User: Which surface of Prp, the ribosomal processing cysteine protease from Bacillota, does this 83-residue minibinder cover?

Target: MIKATIYHNSRKQLCGYCISGHAGFAQKGEDIVCAAVSILAINTVNAIEQLTTTHFHCNANEQKGGYLKIILSDAEKGINHDTELLLKAMVMGLEDLSKEYKKYIRLNYEEV

Starting binder: SKEKTIERIEEFAWFFLRLSEDNGSEEAVDYFVDGLSKMNTPVGKFVKKNKDEFKAFLKKMMNSDPSEDEYEREFEKFIKSLD

The predicted pose of the binder on its target:
Amino acid sequence: MIKATIYHNSRKQLCGYCISGHAGFAQKGEDIVCAAVSILAINTVNAIEQLTTTHFHCNANEQKGGYLKIILSDAEKGINHDTELLLKAMVMGLEDLSKEYKKYIRLNYEEV
Amino acid sequence: SKEKTIERIEEFAWFFLRLSEDNGSEEAVDYFVDGLSKMNTPVGKFVKKNKDEFKAFLKKMMNSDPSEDEYEREFEKFIKSLD
């Protein structure tokens, strides 16, 4: 099971995400969902770095299976509009993938 | 910086390999690398320049199922082989 956790702050603004786990496939070809989730998550890290001045913490390799966690540094000051828009776009993609790959992706939301 | 870009590529590739562990396919490697190579970022440009070599490296890693330490050593060798 791939777990996708979307973080929001007390103002209900998106402020990060964590992708973890593994798909646990029994058949070849069904692992395309891993590539799709990876590209979506990585593109969002790259976009925030290249297109905004928002600082964030990026953690990888701390868990068994796959692990990538992004937390924006100054969530209490309010999230920059462009950065929040990039996170919303990523969440929209994850929601679509979770509908198509219900057996492999669990999406949930948490306050930080 | 070039060092940060390489560190990111190492981390992103490991993340993908660990999500795909046990039943990864060469088709998924191709999809992942092709997707990265299209990004107009330092990571994307590096992958685009070294696309075939990076695909071969990831297929090797997927088939050998390395520990994190083994992966890090193999990634360093891969980078050195590119110049």

Expert: It covers the target helix running from D31 to Q50, along with neighboring strands and loops. The binder's first helix lays F12, F15, F16 and L19 on this largely nonpolar surface, while its F32, L36 and M39 meet target I39 and I42. All structures and binding outcomes here are computed predictions, not laboratory measurements. Each design is made from the best one so far, called the template, and compared with it.

User: Does the design with D to P at position 22 retain less predicted affinity than the starting binder?

Expert: No, it is predicted to hold more, and becomes the template. Binder D22, in a loop, has no steady target contact, whereas proline rests against target G24. Neighboring binder E21 gains a hydrogen bond to target H22, though binder N23 stops packing against target F25. Proline's rigidity may hold the loop in a shape that suits the target.

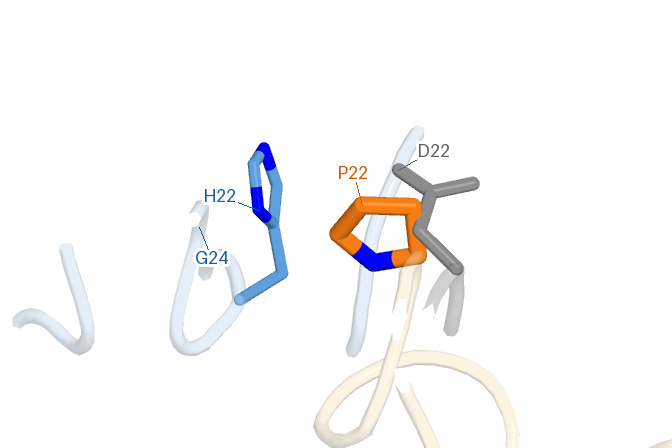
D to P at position 22, with the old side chain gray, the new one orange, and target H22 and G24 blue. Throughout, dashed lines are the polar contacts of just the one model drawn; only those that persist from model to model count as bonds in the text.

User: What is the verdict on F to L at position 15 with S to R at position 25?

Expert: Strongly detrimental in the prediction. In the template, binder F15 nestles among target I19, S38, G66, Y67 and L68, and binder S25 hydrogen-bonds to target D31. Leucine may underfill that pocket, but the design cannot be placed reliably on the target, and neither mutation can be singled out.

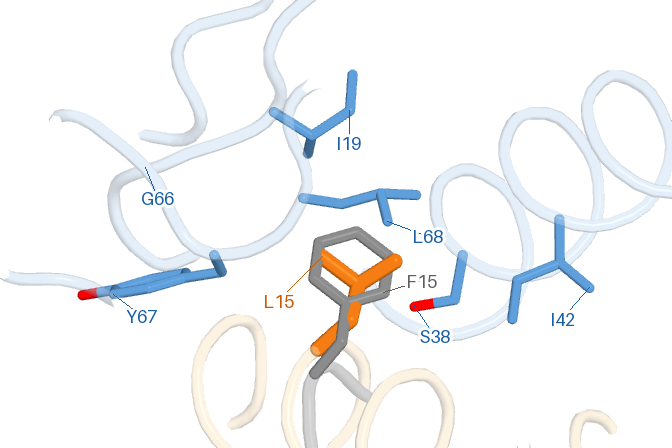
F to L at position 15, with target I19, S38, Y67 and L68.

User: Do K to D at position 4 and Y to S at position 31 compromise binding?

Expert: No, predicted binding about matches the template, which stays. The first helix loses a salt bridge from position 4 to target E49. In the second helix, serine keeps tyrosine's contact with target I32 but not A35. Neither lost contact appears essential.

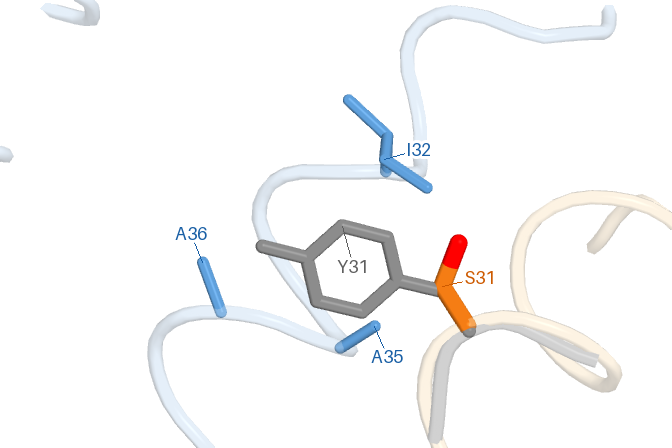
Y to S at position 31, with target I32, A35 and A36.

User: With R to G at position 18 and T to S at position 41, is less affinity retained?

Expert: No, far more is predicted, and both mutations enter the template. Binder R18 lies against target K64 and G65, whereas glycine makes a backbone hydrogen bond to target H22. At loop position 41, serine keeps the contact with target N46 and gives up Q50. Removing the long arginine may let the first helix settle better, but the two mutations' contributions cannot be separated.

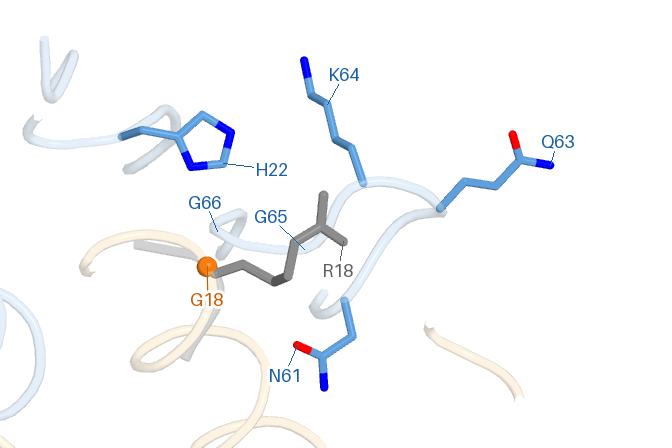
R to G at position 18, with target H22, K64 and G65.

User: Verdict on R to Y at position 8, L to H at position 36 and E to V at position 68?

Expert: Predicted to be very harmful. Binder Y8 replaces a salt bridge to target E49 with a hydrogen bond and packing. Binder H36 still meets target I39 and I42, while V68, in the fourth helix, leans on target Q63. Losing a charge pair and pressing a polar ring against isoleucines are both plausible costs.

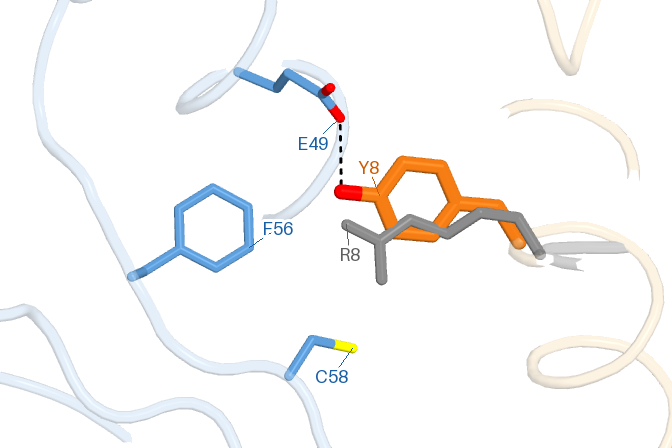
R to Y at position 8, with target E49, F56 and C58.

User: Is binding compromised by E to T at position 11, S to V at position 25 and A to R at position 28?

Expert: Yes, severely, as modelled. Threonine loosens the contact with target A60, and valine forfeits serine's hydrogen bonds to target D31. Arginine forms a salt bridge with that aspartate, yet binder F16 loses its hold on target C34, A35 and S38. The new charge pair apparently cannot offset these losses.

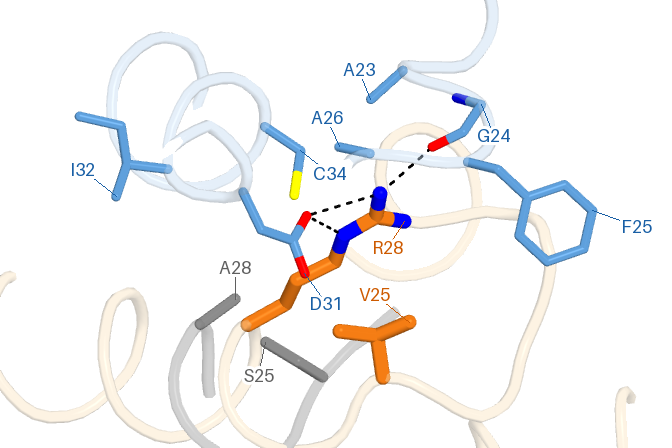
A to R at position 28 and S to V at position 25, with target G24, D31 and C34.

User: Do E to F at position 27 and M to A at position 39 leave less affinity?

Expert: Yes, less is predicted. Binder position 27 touches target I32 either way. Binder M39 spans target I39, I42 and N43, but alanine only grazes N43, probably leaving a nonpolar patch poorly covered.

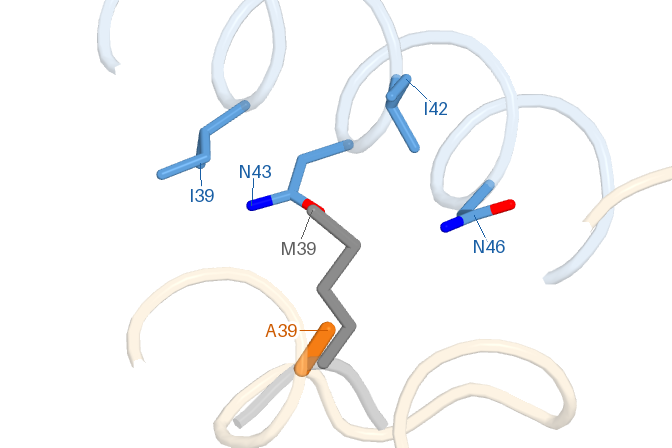
M to A at position 39, with target I39, I42 and N43.

User: How do L to T at position 19, Y to W at position 31 and L to I at position 36 fare?

Expert: Far worse in the prediction. Binder T19 keeps the backbone hydrogen bond with target A23 and the contact with C34, but loses target I2, S20 and G66. Tryptophan loses target A35, while isoleucine keeps leucine's partners. The shorter, more polar residue at 19 is a reasonable suspect, though it is not tested alone.

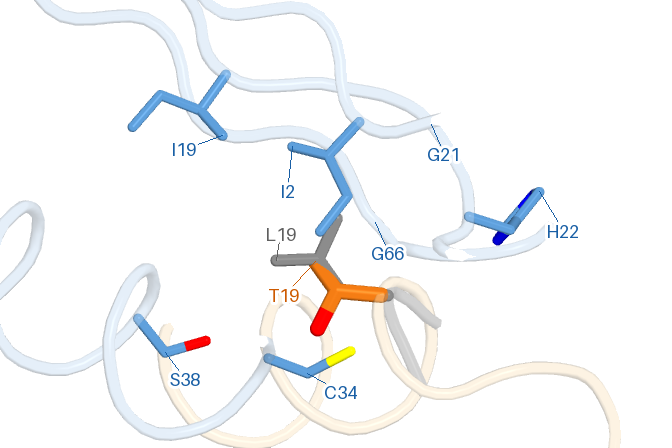
L to T at position 19, with target I2, C34 and G66.

User: Does binding suffer with K to L at position 4, F to D at position 12 and S to K at position 20?

Expert: Yes, it is predicted to suffer greatly. No trustworthy bound arrangement emerges, so the new contacts are unknown. In the template, binder K4 pairs with target E49, binder F12 covers target I42 and V45, and binder S20 skims target D31 and C34. Burying aspartate on the nonpolar patch would likely be costly.

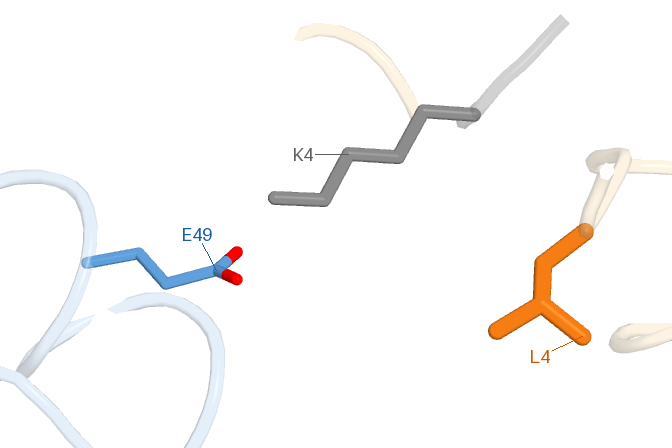
K to L at position 4, laid onto the earlier design's pose, with target E49.

User: Does the design with E to D at position 27 and M to F at position 39 retain less affinity?

Expert: Yes, it is expected to retain less. The shorter aspartate hardly reaches target I32, and phenylalanine keeps target I39 and N43 but misses I42. Flexible methionine may follow this surface better than a rigid ring.

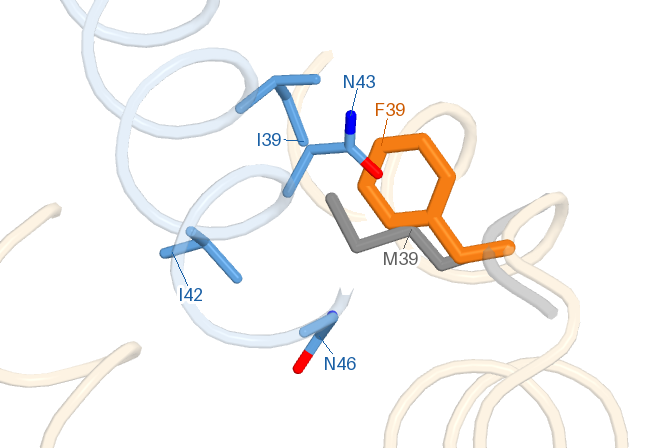
M to F at position 39, with target I39, I42 and N43.

User: Verdict on F to T at position 12, Y to D at position 31 and E to K at position 68?

Expert: Highly detrimental, as computed. Threonine loses target V45, aspartate loses target A35, and binder F32 and L36 both come away from target I42. Lysine gains a hydrogen bond to the backbone of target N61, but the thinner hydrophobic packing seems to outweigh it.

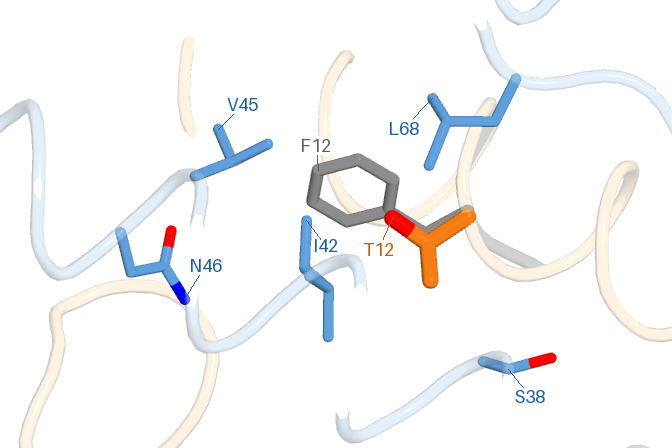
F to T at position 12, with target I42 and V45.

User: Does E to Y at position 21 compromise binding?

Expert: No, the prediction is about level, and the template stays. Binder E21 rests on target H22, while tyrosine only brushes that target loop. The glutamate's contact appears to contribute little.

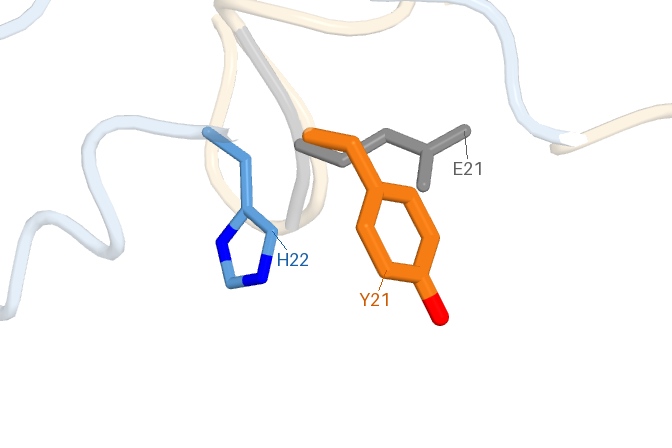
E to Y at position 21, with target H22.

User: Is less affinity retained with E to I at position 11 and S to T at position 20?

Expert: No, about the same is predicted, and neither is kept. Isoleucine preserves the contact with target A60 but drops a hydrogen bond to N61, while threonine sits more firmly on target C34. Small gains and losses may cancel.

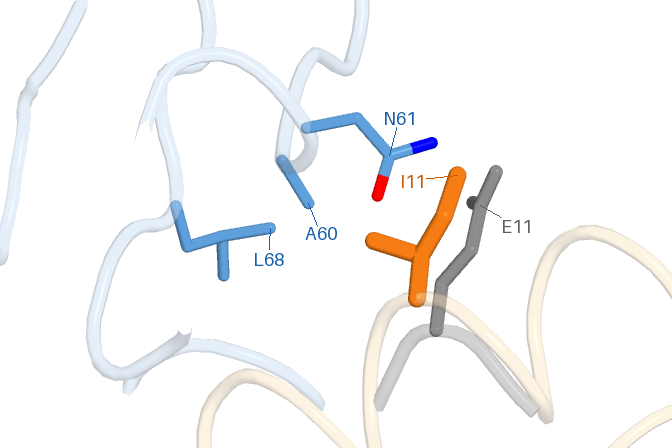
E to I at position 11, with target A60, N61 and L68.

User: What is the verdict on E to K at position 11 with F to W at position 15?

Expert: Detrimental, by prediction. Lysine still touches target A60 and trades a hydrogen bond to N61 for one to the backbone of target C58. Tryptophan keeps phenylalanine's packing partners, adds target I42 and bonds to the backbone of target I19, but binder F16 loses target S38. The larger ring may crowd its neighbor, though the contacts do not clearly explain the decline.

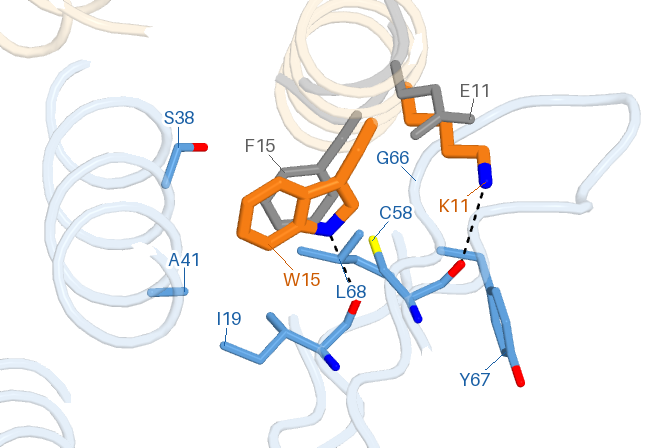
F to W at position 15 and E to K at position 11, with target I19, S38, C58 and L68.

User: Does A to N at position 28 weaken binding?

Expert: No, modelled binding roughly matches the template, so alanine stays. Both residues touch target D31 from the second helix. Asparagine adds a hydrogen bond to its backbone, perhaps offset by binder E27 leaving target I32.

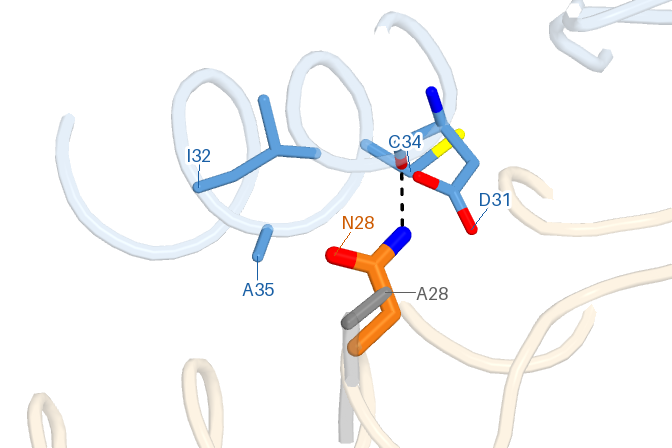
A to N at position 28, with target D31 and I32.

User: Do F to W at position 16 and L to I at position 19 leave less affinity?

Expert: Yes, far less is predicted. Tryptophan meets the same target C34, A35 and S38, and isoleucine keeps leucine's contacts except target G66. Such modest contact changes do not explain so large a drop, so exact side-chain shape may matter at one or both positions.

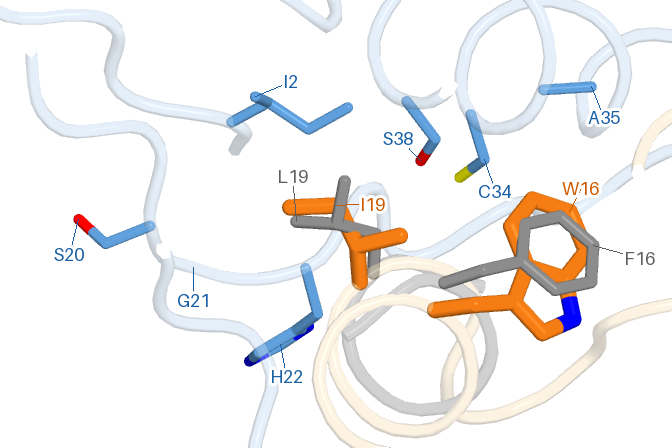
L to I at position 19 and F to W at position 16, with target I2, C34, A35 and S38.

User: Verdict on N to D at position 23?

Expert: Predicted to be neutral, so the template is unchanged. Binder N23 hydrogen-bonds to the backbone of target F25, whereas aspartate makes only glancing contact there. That bond seems dispensable.

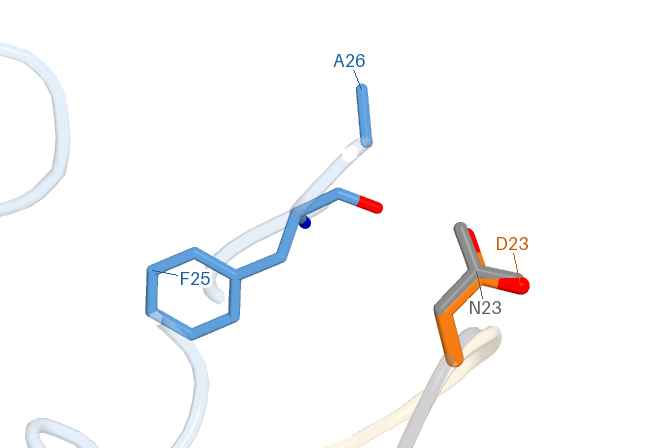
N to D at position 23, with target F25 and A26.

User: Do F to Y at position 15, Y to F at position 31 and F to K at position 32 compromise binding?

Expert: Yes, heavily in the prediction, which yields no dependable placement. The mutations add a hydroxyl to the ring facing target I19 and L68, remove one near target I32, and put a charge where binder F32 covers target S38, I39 and I42. Polar groups probably suit those nonpolar sites poorly.

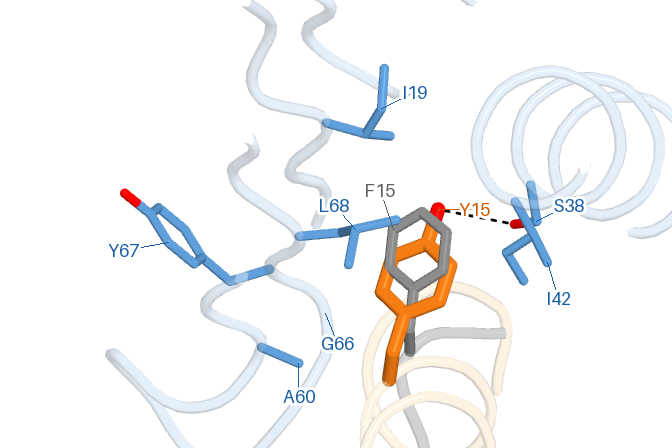
F to Y at position 15, with target I19, S38, Y67 and L68.

User: With W to L at position 14, N to S at position 23 and E to R at position 68, is less affinity retained?

Expert: No, more is predicted, and all three join the template. Leucine keeps tryptophan's contacts with target N61 and G65 and adds a backbone-to-backbone hydrogen bond with G66. Serine swaps the bond to target F25 for bonds to the backbone of G24 and A26, while resting on F25. Arginine bonds to the backbone of target N61, which glutamate scarcely reaches. Together they may secure both target loops, though none earns the credit alone.

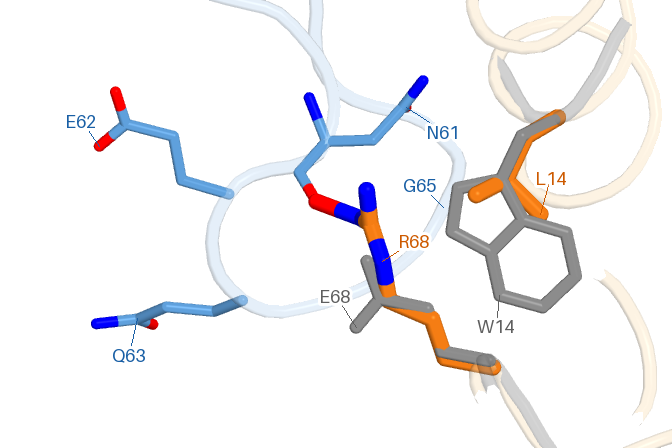
W to L at position 14 and E to R at position 68, with target N61, E62, Q63 and G65.

User: Which design comes out best overall?

Expert: That one, which is predicted to bind far better than the start, with a confidently modelled interface. It carries the new residues L14, G18, P22, S23, S41 and R68.

Its sequence: SKEKTIERIEEFALFFLGLSEPSGSEEAVDYFVDGLSKMNSPVGKFVKKNKDEFKAFLKKMMNSDPSRDEYEREFEKFIKSLD

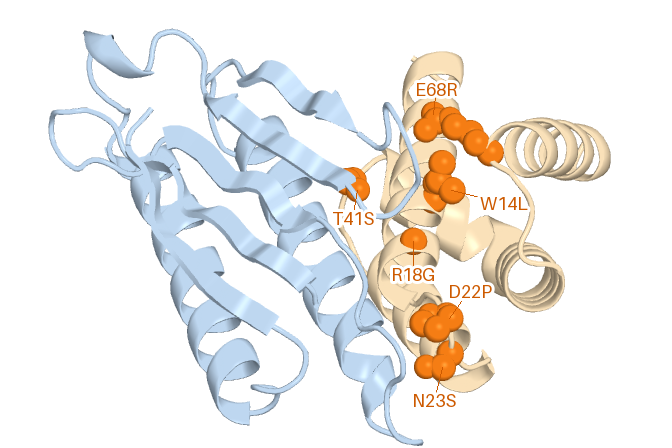
The whole final complex, target pale blue and binder pale orange, with side chains that differ from the start as orange spheres.

User: What does this target want from a binder?

Expert: The predictions favor a closely fitted hydrophobic center. That means binder F12 on target I42 and V45, binder F15 against target I19 and L68, binder F16 and L19 around target C34, and binder F32, L36 and M39 over target I39 and I42. Every design altering this set fares worse, even with similar side chains, although each carries several mutations.

At the rim, they favor hydrogen bonds to the backbone of the target's loops. The improved designs bring proline at binder position 22, glycine at 18 with serine at 41, and leucine at 14 with serine at 23 and arginine at 68. Binder R8 and S25, which pair with target E49 and D31 respectively, look worth keeping, while binder positions 4, 11, 20, 21, 28 and 31 each tolerate at least one substitution.

The predictions argue against shrinking, enlarging or adding polarity to the central side chains, even when a new hydrogen bond appears elsewhere.